Scientist: The surface this binder covers is a patch of helices and adjoining loops on a peptidoglycan-binding protein from Actinomadura syzygii. The binder is an antibody Fv, numbered sequentially along each chain.

Target: MPWATPTLLKGSTGPRVKWLQDALVGLGYELDVAGAFGRDTKKGVLAFQKGHRDENGNKLAADGEYGHHSARALFIAHGGAPQHAI

Starting design: VH: QVQLQQSGAEVKKPGESLKISCEASGYDITFSSIGWVRQMPGKGLEWMGIIILFDSYIRYSPPFQGQVTITADRSITTAYLEWSSLKASDTAMYYCARAGPLIRKGGFDPWGQGTLVTVSS VL: DIQMTQSPDSLAVSLGERATINCESSQTLYYSVLQKNLLAWYQQKPGQPPKLLISWASTRASGVPDRFSGSGSGTSFTLTISSLQAEDVAVYYCQQYQPGRRTFGQGTRLEIK

Folding the sequences together gives this model.
């Protein structure tokens, strides 16, 4: 599962960023899917973190950075769908 | 079953502030968002922006960024559209409408009944 | 932004005849993740809010009569009313709903000839 490394943050680019953006869009976060982690992607990640809990039921770090716990939480929010694992 | 109830019609003067509301019932706040749509007299529909009630994530349509404020009170499942200083050109019908997350729903359904805002000097 | 252009701006059609409304987008509306076109059609009668007719370019919303159908893909889409009824007099709008960039066409007024 490539969801932990490396952490995606403002300035990150590439297919992992696009997969994150598609996953957020699928949940209703309206943002451009460009494969570049900009201000809007950070806002979406931050909003997601504030509204969801990690795999252990604890609050996610609301830092706008897409790390291991946020990735697991996003996978769970998609009902375990492999959207960002593929 | 989701229903959207909007606040009543408003008659205002230029420079006044205004906050109109859209109350959702039967709404699952974790899976749906509320969009705002403007219709100027005799004109078409314009998407203004959208808010997810659950976490207050907001996206504005670019022409409306900085022109209005979208907010929500999730405890009463209500979205708001707010002007700090109305202009005569803000005269329009304002609709709220539900959008779902794309993995579950396309388009806006249902719509509120509309709030007519008239701004005249 | 994605611009949506409808044609014609208005049309008049005899009762029982076919009405066709076209919608063209400046960019493809196909979203490969969902394998769907992000295009909706709405009907708005005077004094009423818009009503969703079609989502995903071709899926009728619940309660919409069979005479309404949507077709097309990519950048070119069509709403067809196969046998016009008096109650179908309205303005019709297409809408693209790509995330973060939702836009409506300018509308098409449909009248009885």
């Amino acid at each position: 599962m490539p969801w932990a490394t490396p952490t995606l943050l403002k300035g990150s680019t590439g297919p992992r960023v696009k997969w994150l953006q598609d996953a957020l869009v699928g949940l209703g976060y309206e943002l451009d899917v460009a494969g570049a982690f900009g201000r809007d992607t950070k806002k979406g990640v931050l909003a997601f973190q504030k509204g969801h809990r990690d795999e252990n039921g604890n609050k996610l770090a609301a830092d706008g950075e897409y790390g291991h716990h946020s990735a697991r939480a996003l996978f769970i929010a998609h009902g375990g769908a492999p959207q960002h694992a593929i | 079953q989701v229903q959207l109830q909007q606040s009543g019609a408003e008659v205002k003067k230029p420079g006044e502030s205004l906050k109109i509301s859209c109350e959702a019932s039967g709404y699952d706040i974790t899976f749906s968002s509320i969009g705002w749509v403007r219709q100027m007299p005799g004109k078409g529909l314009e998407w203004m922006g959208i808010i997810i009630l659950f976490d207050s994530y907001i996206r504005y349509s670019p022409p409306f960024q900085g022109q209005v404020t979208i907010t929500a009170d999730r405890s009463i499942t209500t979205a708001y559209l707010e002007w700090s200083s109305l202009k005569a050109s803000d005269t329009a019908m304002y609709y709220c409408a539900r959008a779902g997350p794309l993995i579950r729903k396309g388009g806006f359904d249902p719509w509120g009944q509309g709030t007519l805002v008239t701004v005249s000097s | 932004d994605i611009q949506m252009t409808q044609s014609p701006d208005s049309l008049a059609v005899s009762l029982g005849e076919r009405a066709t409304i076209n919608c063209e987008s400046s960019q493809t509306l196909y979203y490969s993740v969902l394998q769907k076109n992000l295009l909706a059609w709405y009907q708005q009668k005077p004094g009423q809010p818009p009503k969703l007719l079609i989502s995903w370019a071709s899926t009728r919303a619940s309660g919409v009569p069979d005479r309404f159908s949507g077709s097309g893909s990519g950048t070119s889409f069509t709403l067809t009313i196969s046998s016009l009824q008096a109650e179908d007099v309205a303005v019709y709008y297409c809408q693209q709903y790509q995330p973060g960039r939702r836009t409506f066409g300018q509308g098409t007024r449909l009248e009885i000839k």

How do they meet?

Colleague: Heavy CDR-H2 lies across the target's G28 to D32 loop and the helix bearing D40, K43, G44 and A47. CDR-H3 covers target G26, L27 and H78, while the light chain reaches D22, V25 and E30. All structures and binding effects here are computed, and none has been tested experimentally.

Scientist: Give me a call on heavy L to R at position 102: keep, cut, or indifferent?

Colleague: Cut; predicted binding worsens. This CDR-H3 leucine only grazes target V25 and G26, and with arginine the complex has no reliable placement. A long, charged side chain may be a poor match for that small nonpolar spot.

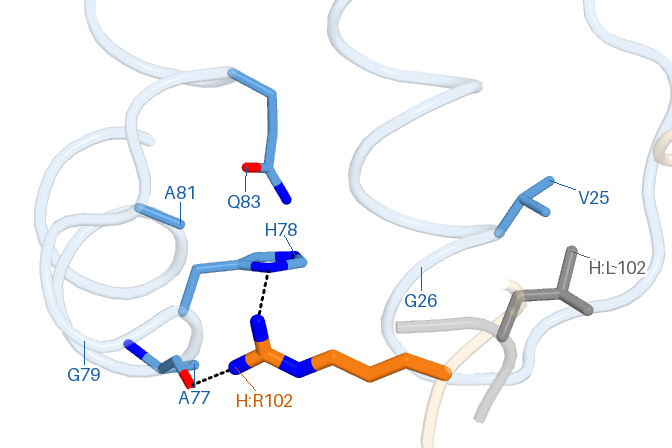
Heavy L to R at position 102 near target V25, G26 and H78, with the old side chain gray, the new one orange and target residues blue. The close-ups each come from a single predicted structure, whose polar contacts are dashed; a bond that most other predictions lack is treated as absent in the text.

Scientist: Tighter or looser binding after heavy I to W at position 52 together with heavy Y to H at position 57?

Colleague: Looser, by prediction. In CDR-H2, I52 rests on target G28 and Y29. Heavy Y57 spans target Y29, E30, K43, G44 and A47 and hydrogen bonds to the E30 backbone. The variant's arrangement is uncertain. Tryptophan might crowd the loop, or histidine might cover too little, but I cannot separate them.

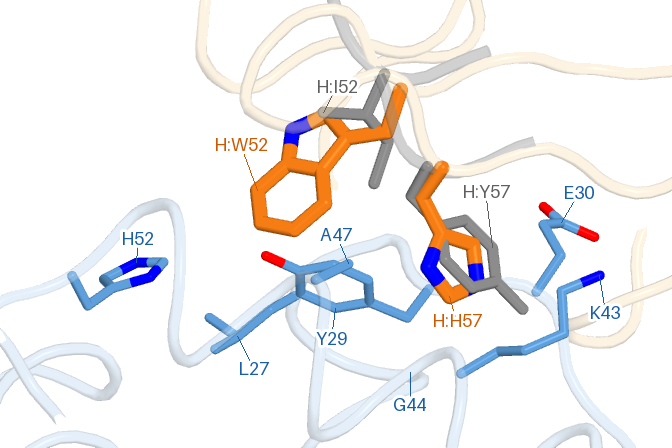
Heavy I to W at position 52 and Y to H at position 57, laid onto the earlier pose near target Y29, E30 and K43.

Scientist: Does binding survive heavy P to Y at position 101 intact?

Colleague: No, it is predicted to weaken. This CDR-H3 proline sits against target L27, and the tyrosine variant finds no convincing fit. The large ring may lack room, or the loop may need proline's restricted backbone.

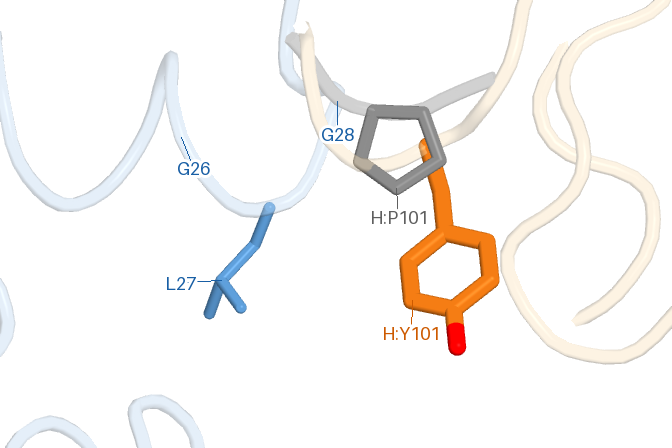
Heavy P to Y at position 101 beside target G26, L27 and G28.

Scientist: In which direction does heavy P to S at position 101 push binding?

Colleague: Downward, in the model. Serine also gives no dependable placement, so bulk alone cannot explain both results. Either replacement gives up the ring that stiffens the backbone and meets target L27.

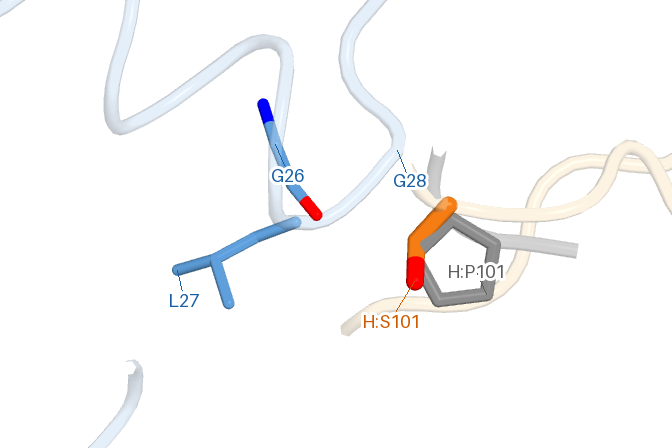
Heavy P to S at position 101 beside target G26, L27 and G28.

Scientist: Predict how heavy P to N at position 101, with heavy I to S at position 103, affects complex formation.

Colleague: It is predicted to be disfavoured. Besides P101's contact with target L27, the incumbent has heavy I103 against target G26 and H78, with a backbone-to-backbone hydrogen bond to G26. The variant's contacts are unresolved. Both edits replace nonpolar surface with polar groups, and either could be responsible.

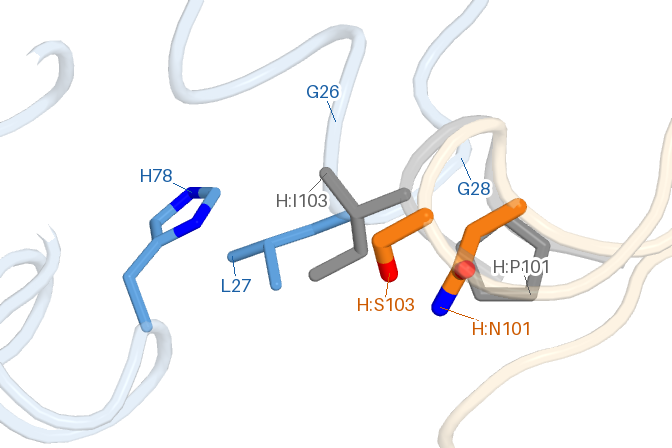
Heavy P to N at position 101 and I to S at position 103 near target G26, L27 and H78.

Scientist: Keep, cut, or indifferent on heavy I to R at position 52?

Colleague: Keep; predicted binding improves. Arginine retains isoleucine's contact with target G28 and Y29, and adds hydrogen bonds to Y29 and the L27 backbone. Its flexible stem can lie along the loop while its tip donates hydrogen bonds, which plausibly outweighs heavy D55 losing touch with target A47. This variant becomes the incumbent.

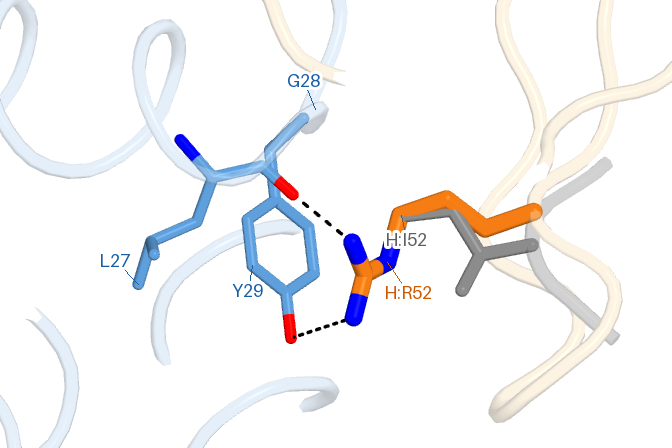
Heavy I to R at position 52 with target L27, G28 and Y29.

Scientist: Tighter or looser after heavy Y to F at position 57 plus heavy L to Y at position 102?

Colleague: Much looser, as modelled. Phenylalanine removes the hydroxyl from Y57, which hydrogen bonds to the target's E30 backbone, while tyrosine enlarges a residue that only skims target V25 and G26. No trustworthy arrangement emerges, and this pair alone cannot tell us which edit matters.

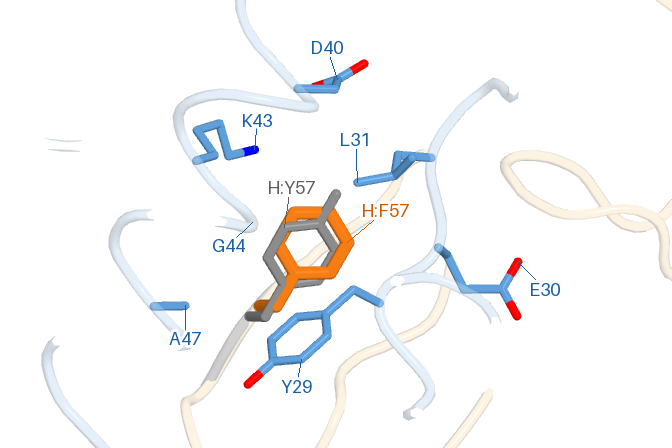
Heavy Y to F at position 57, laid onto the earlier pose near target Y29, E30, K43 and A47.

Scientist: Does binding survive heavy L to Y at position 102 on its own?

Colleague: No, the prediction weakens sharply, again without a credible placement. This edit is enough for a large loss without any change at heavy 57. Leucine's slight contact with target V25 and G26 evidently does not mean there is useful space for a polar ring.

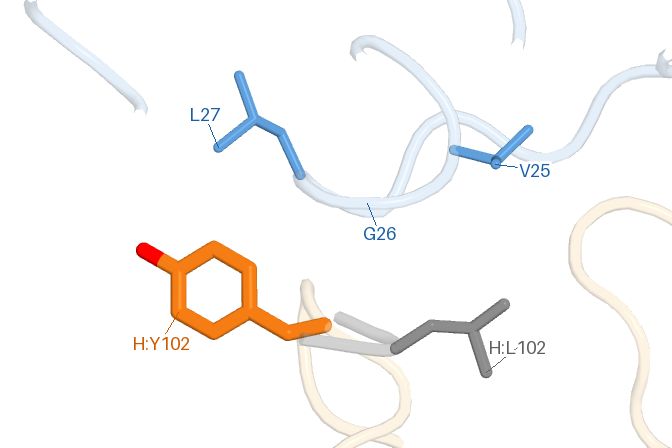
Heavy L to Y at position 102, laid onto the earlier pose near target V25, G26 and L27.

Scientist: Which way does heavy P to V at position 101 push binding?

Colleague: Steeply downward, by prediction. Valine is compact and nonpolar, so it might seem able to replace proline against target L27, yet the complex is left poorly defined. With large, small and hydrophobic replacements all losing, I infer that proline's control of loop shape matters.

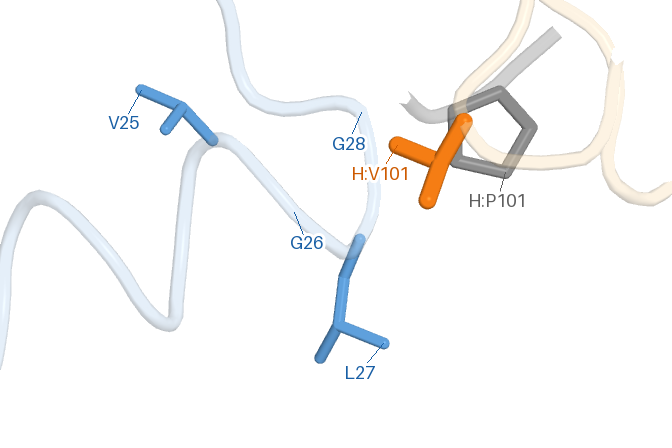
Heavy P to V at position 101, laid onto the earlier pose near target V25, G26, L27 and G28.

Scientist: What do heavy I to T at position 58 and heavy R to K at position 59 together do to complex formation?

Colleague: It is predicted to be favoured, and both edits carry forward. At 58, in CDR-H2, the backbone hydrogen bond to target K43 persists. Heavy R59 lies against target E30 and forms salt bridges with D32 and D40. Lysine keeps the E30 contact and the D40 bridge and nestles against D40, but gives up D32. Those contacts do not clearly explain the gain, and neither edit can claim it alone.

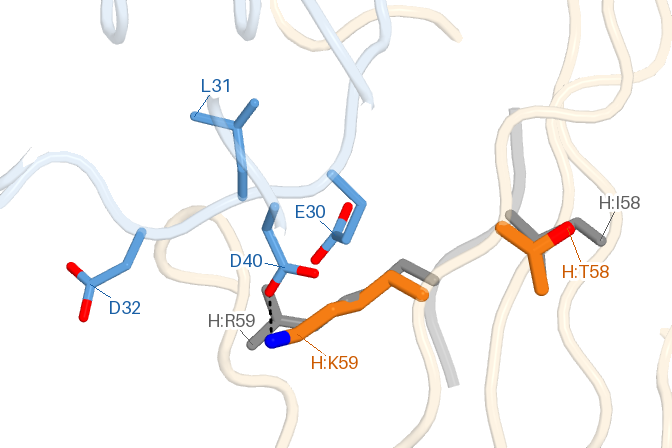
Heavy I to T at position 58 and R to K at position 59 near target E30, D32 and D40.

Scientist: Your call on heavy I to F at position 103: keep, cut, or indifferent?

Colleague: Keep; modelled binding improves. In the incumbent, isoleucine by now reaches only target G26, whereas phenylalanine touches both G26 and H78. A broad, flat ring can lie close over glycine and extend to histidine, which probably accounts for the gain. This is the new incumbent.

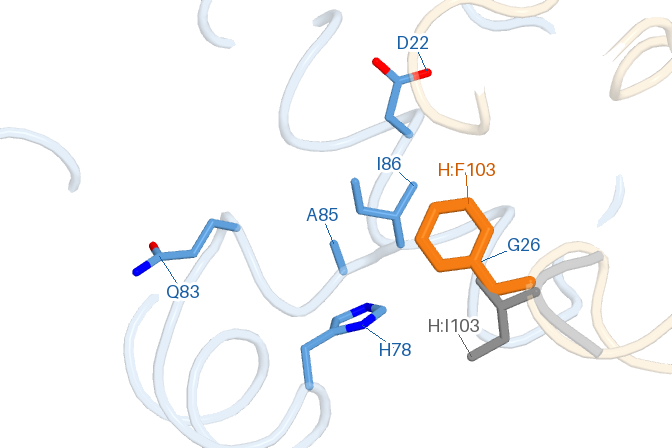
Heavy I to F at position 103 near target D22, G26, H78 and I86.

Scientist: On that incumbent, is binding tighter or looser with heavy Y to F at position 57 and heavy L to Y at position 102?

Colleague: Looser, the prediction says. Heavy F57 keeps tyrosine's packing and adds target L31, but loses the hydrogen bonds to the backbone at E30 and D40. Heavy Y102 retains leucine's contact with target V25 and adds E30. Meanwhile, heavy P101 leaves target L27 and heavy F103 leaves H78. New contacts at the edited positions may come at the expense of how CDR-H3 sits.

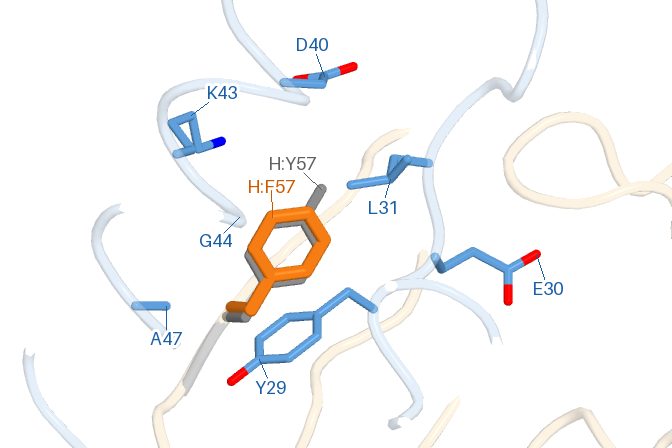
Heavy Y to F at position 57 among target Y29, E30, L31, D40 and K43.

Scientist: Does binding stay intact through heavy F to Y at position 103 and light P to W at position 99?

Colleague: No, it is predicted to weaken greatly. The incumbent holds heavy F103 against target G26 and H78, and light P99, in CDR-L3, against target V25. The variant cannot be placed with confidence. The added hydroxyl may be unwelcome, or tryptophan may crowd V25 and reshape its own loop; neither edit is isolated.

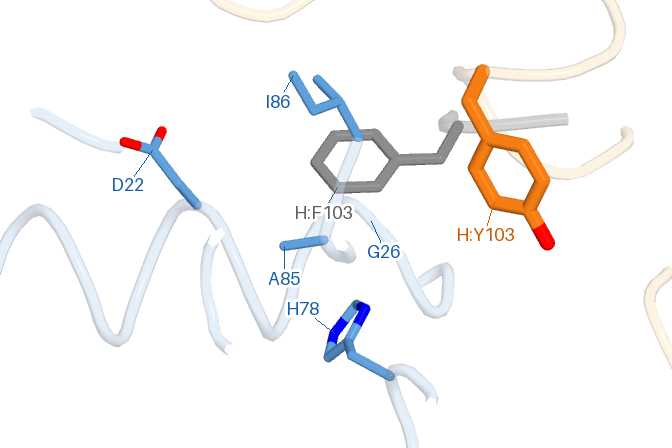
Heavy F to Y at position 103, laid onto the earlier pose near target D22, G26 and H78.

Scientist: In which direction does heavy Y to F at position 57 alone push binding?

Colleague: Nowhere much; the prediction stays about level, and the incumbent stands. The ring still covers target Y29, E30, K43 and G44, gaining L31 and losing A47. Its hydrogen bonds disappear, and heavy K59 no longer nestles against target D40. I infer that the ring matters more than the hydroxyl, and that the earlier paired losses owe more to tyrosine at heavy 102.

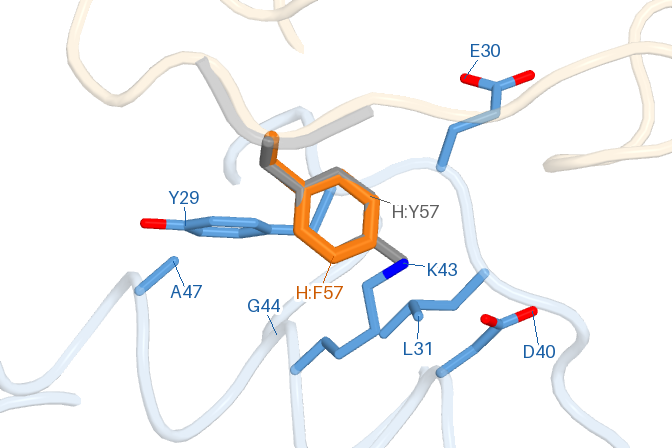
Heavy Y to F at position 57 with target Y29, E30, L31, K43 and G44.

Scientist: Predict the effect on complex formation of heavy L to Y at position 102 with light Q to R at position 98.

Colleague: It is predicted to be strongly disfavoured. Heavy Y102 keeps the contact with target V25 and gains a hydrogen bond to E30. Light 98, in CDR-L3, only brushes target E30 with either side chain, so the added charge gains no salt bridge. The binder shifts, and heavy K59 loses its packing against target D40. I cannot divide the blame, though every variant carrying heavy Y102 fares worse.

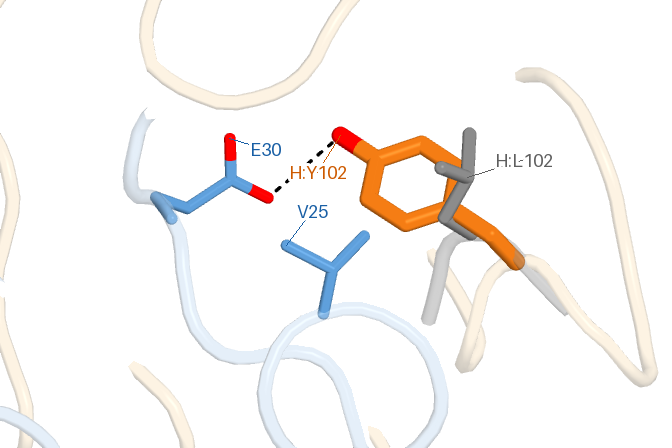
Heavy L to Y at position 102 beside target V25 and E30.

Scientist: Which design comes out best overall?

Colleague: The one carrying heavy R52, T58, K59 and F103, with the light chain unchanged. Its predicted binding is far better than the starting design's, with moderate confidence in the modelled interface.

Its sequence: VH: QVQLQQSGAEVKKPGESLKISCEASGYDITFSSIGWVRQMPGKGLEWMGIIRLFDSYTKYSPPFQGQVTITADRSITTAYLEWSSLKASDTAMYYCARAGPLFRKGGFDPWGQGTLVTVSS VL: DIQMTQSPDSLAVSLGERATINCESSQTLYYSVLQKNLLAWYQQKPGQPPKLLISWASTRASGVPDRFSGSGSGTSFTLTISSLQAEDVAVYYCQQYQPGRRTFGQGTRLEIK

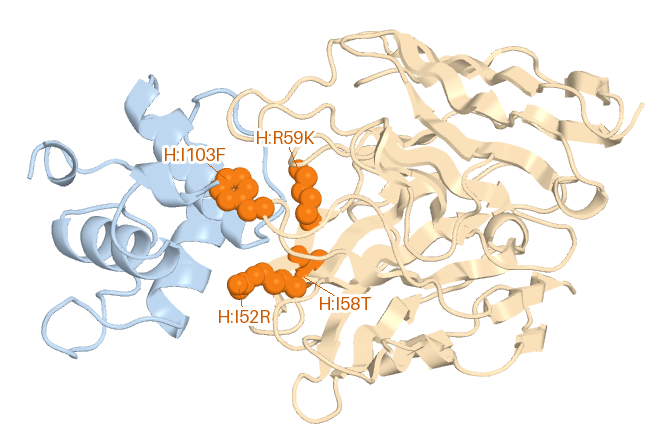
The whole final complex, with the target pale blue, the binder pale orange and side chains that differ from the start shown as orange spheres.

Scientist: So what does this target want from a binder?

Colleague: In CDR-H2, the predictions favor arginine at heavy 52 to hydrogen bond with target L27 and Y29, and tyrosine or phenylalanine at 57 to span the loop and neighbouring helix. Heavy T58 and K59 are favored as a pair, with lysine's charge facing target D40. In CDR-H3, they favor proline at 101 against target L27, leucine at 102 against V25, and phenylalanine at 103 over G26 and H78.

The light chain supports this with Y31 and V33 at target D22, P99 at V25, and G100 and R102 at E30, though none is varied alone. The predictions argue against replacing heavy P101, putting arginine or tyrosine at heavy 102, or combining heavy Y103 with light W99. On this surface, an extra contact seems worthwhile only if CDR-H3 stays seated.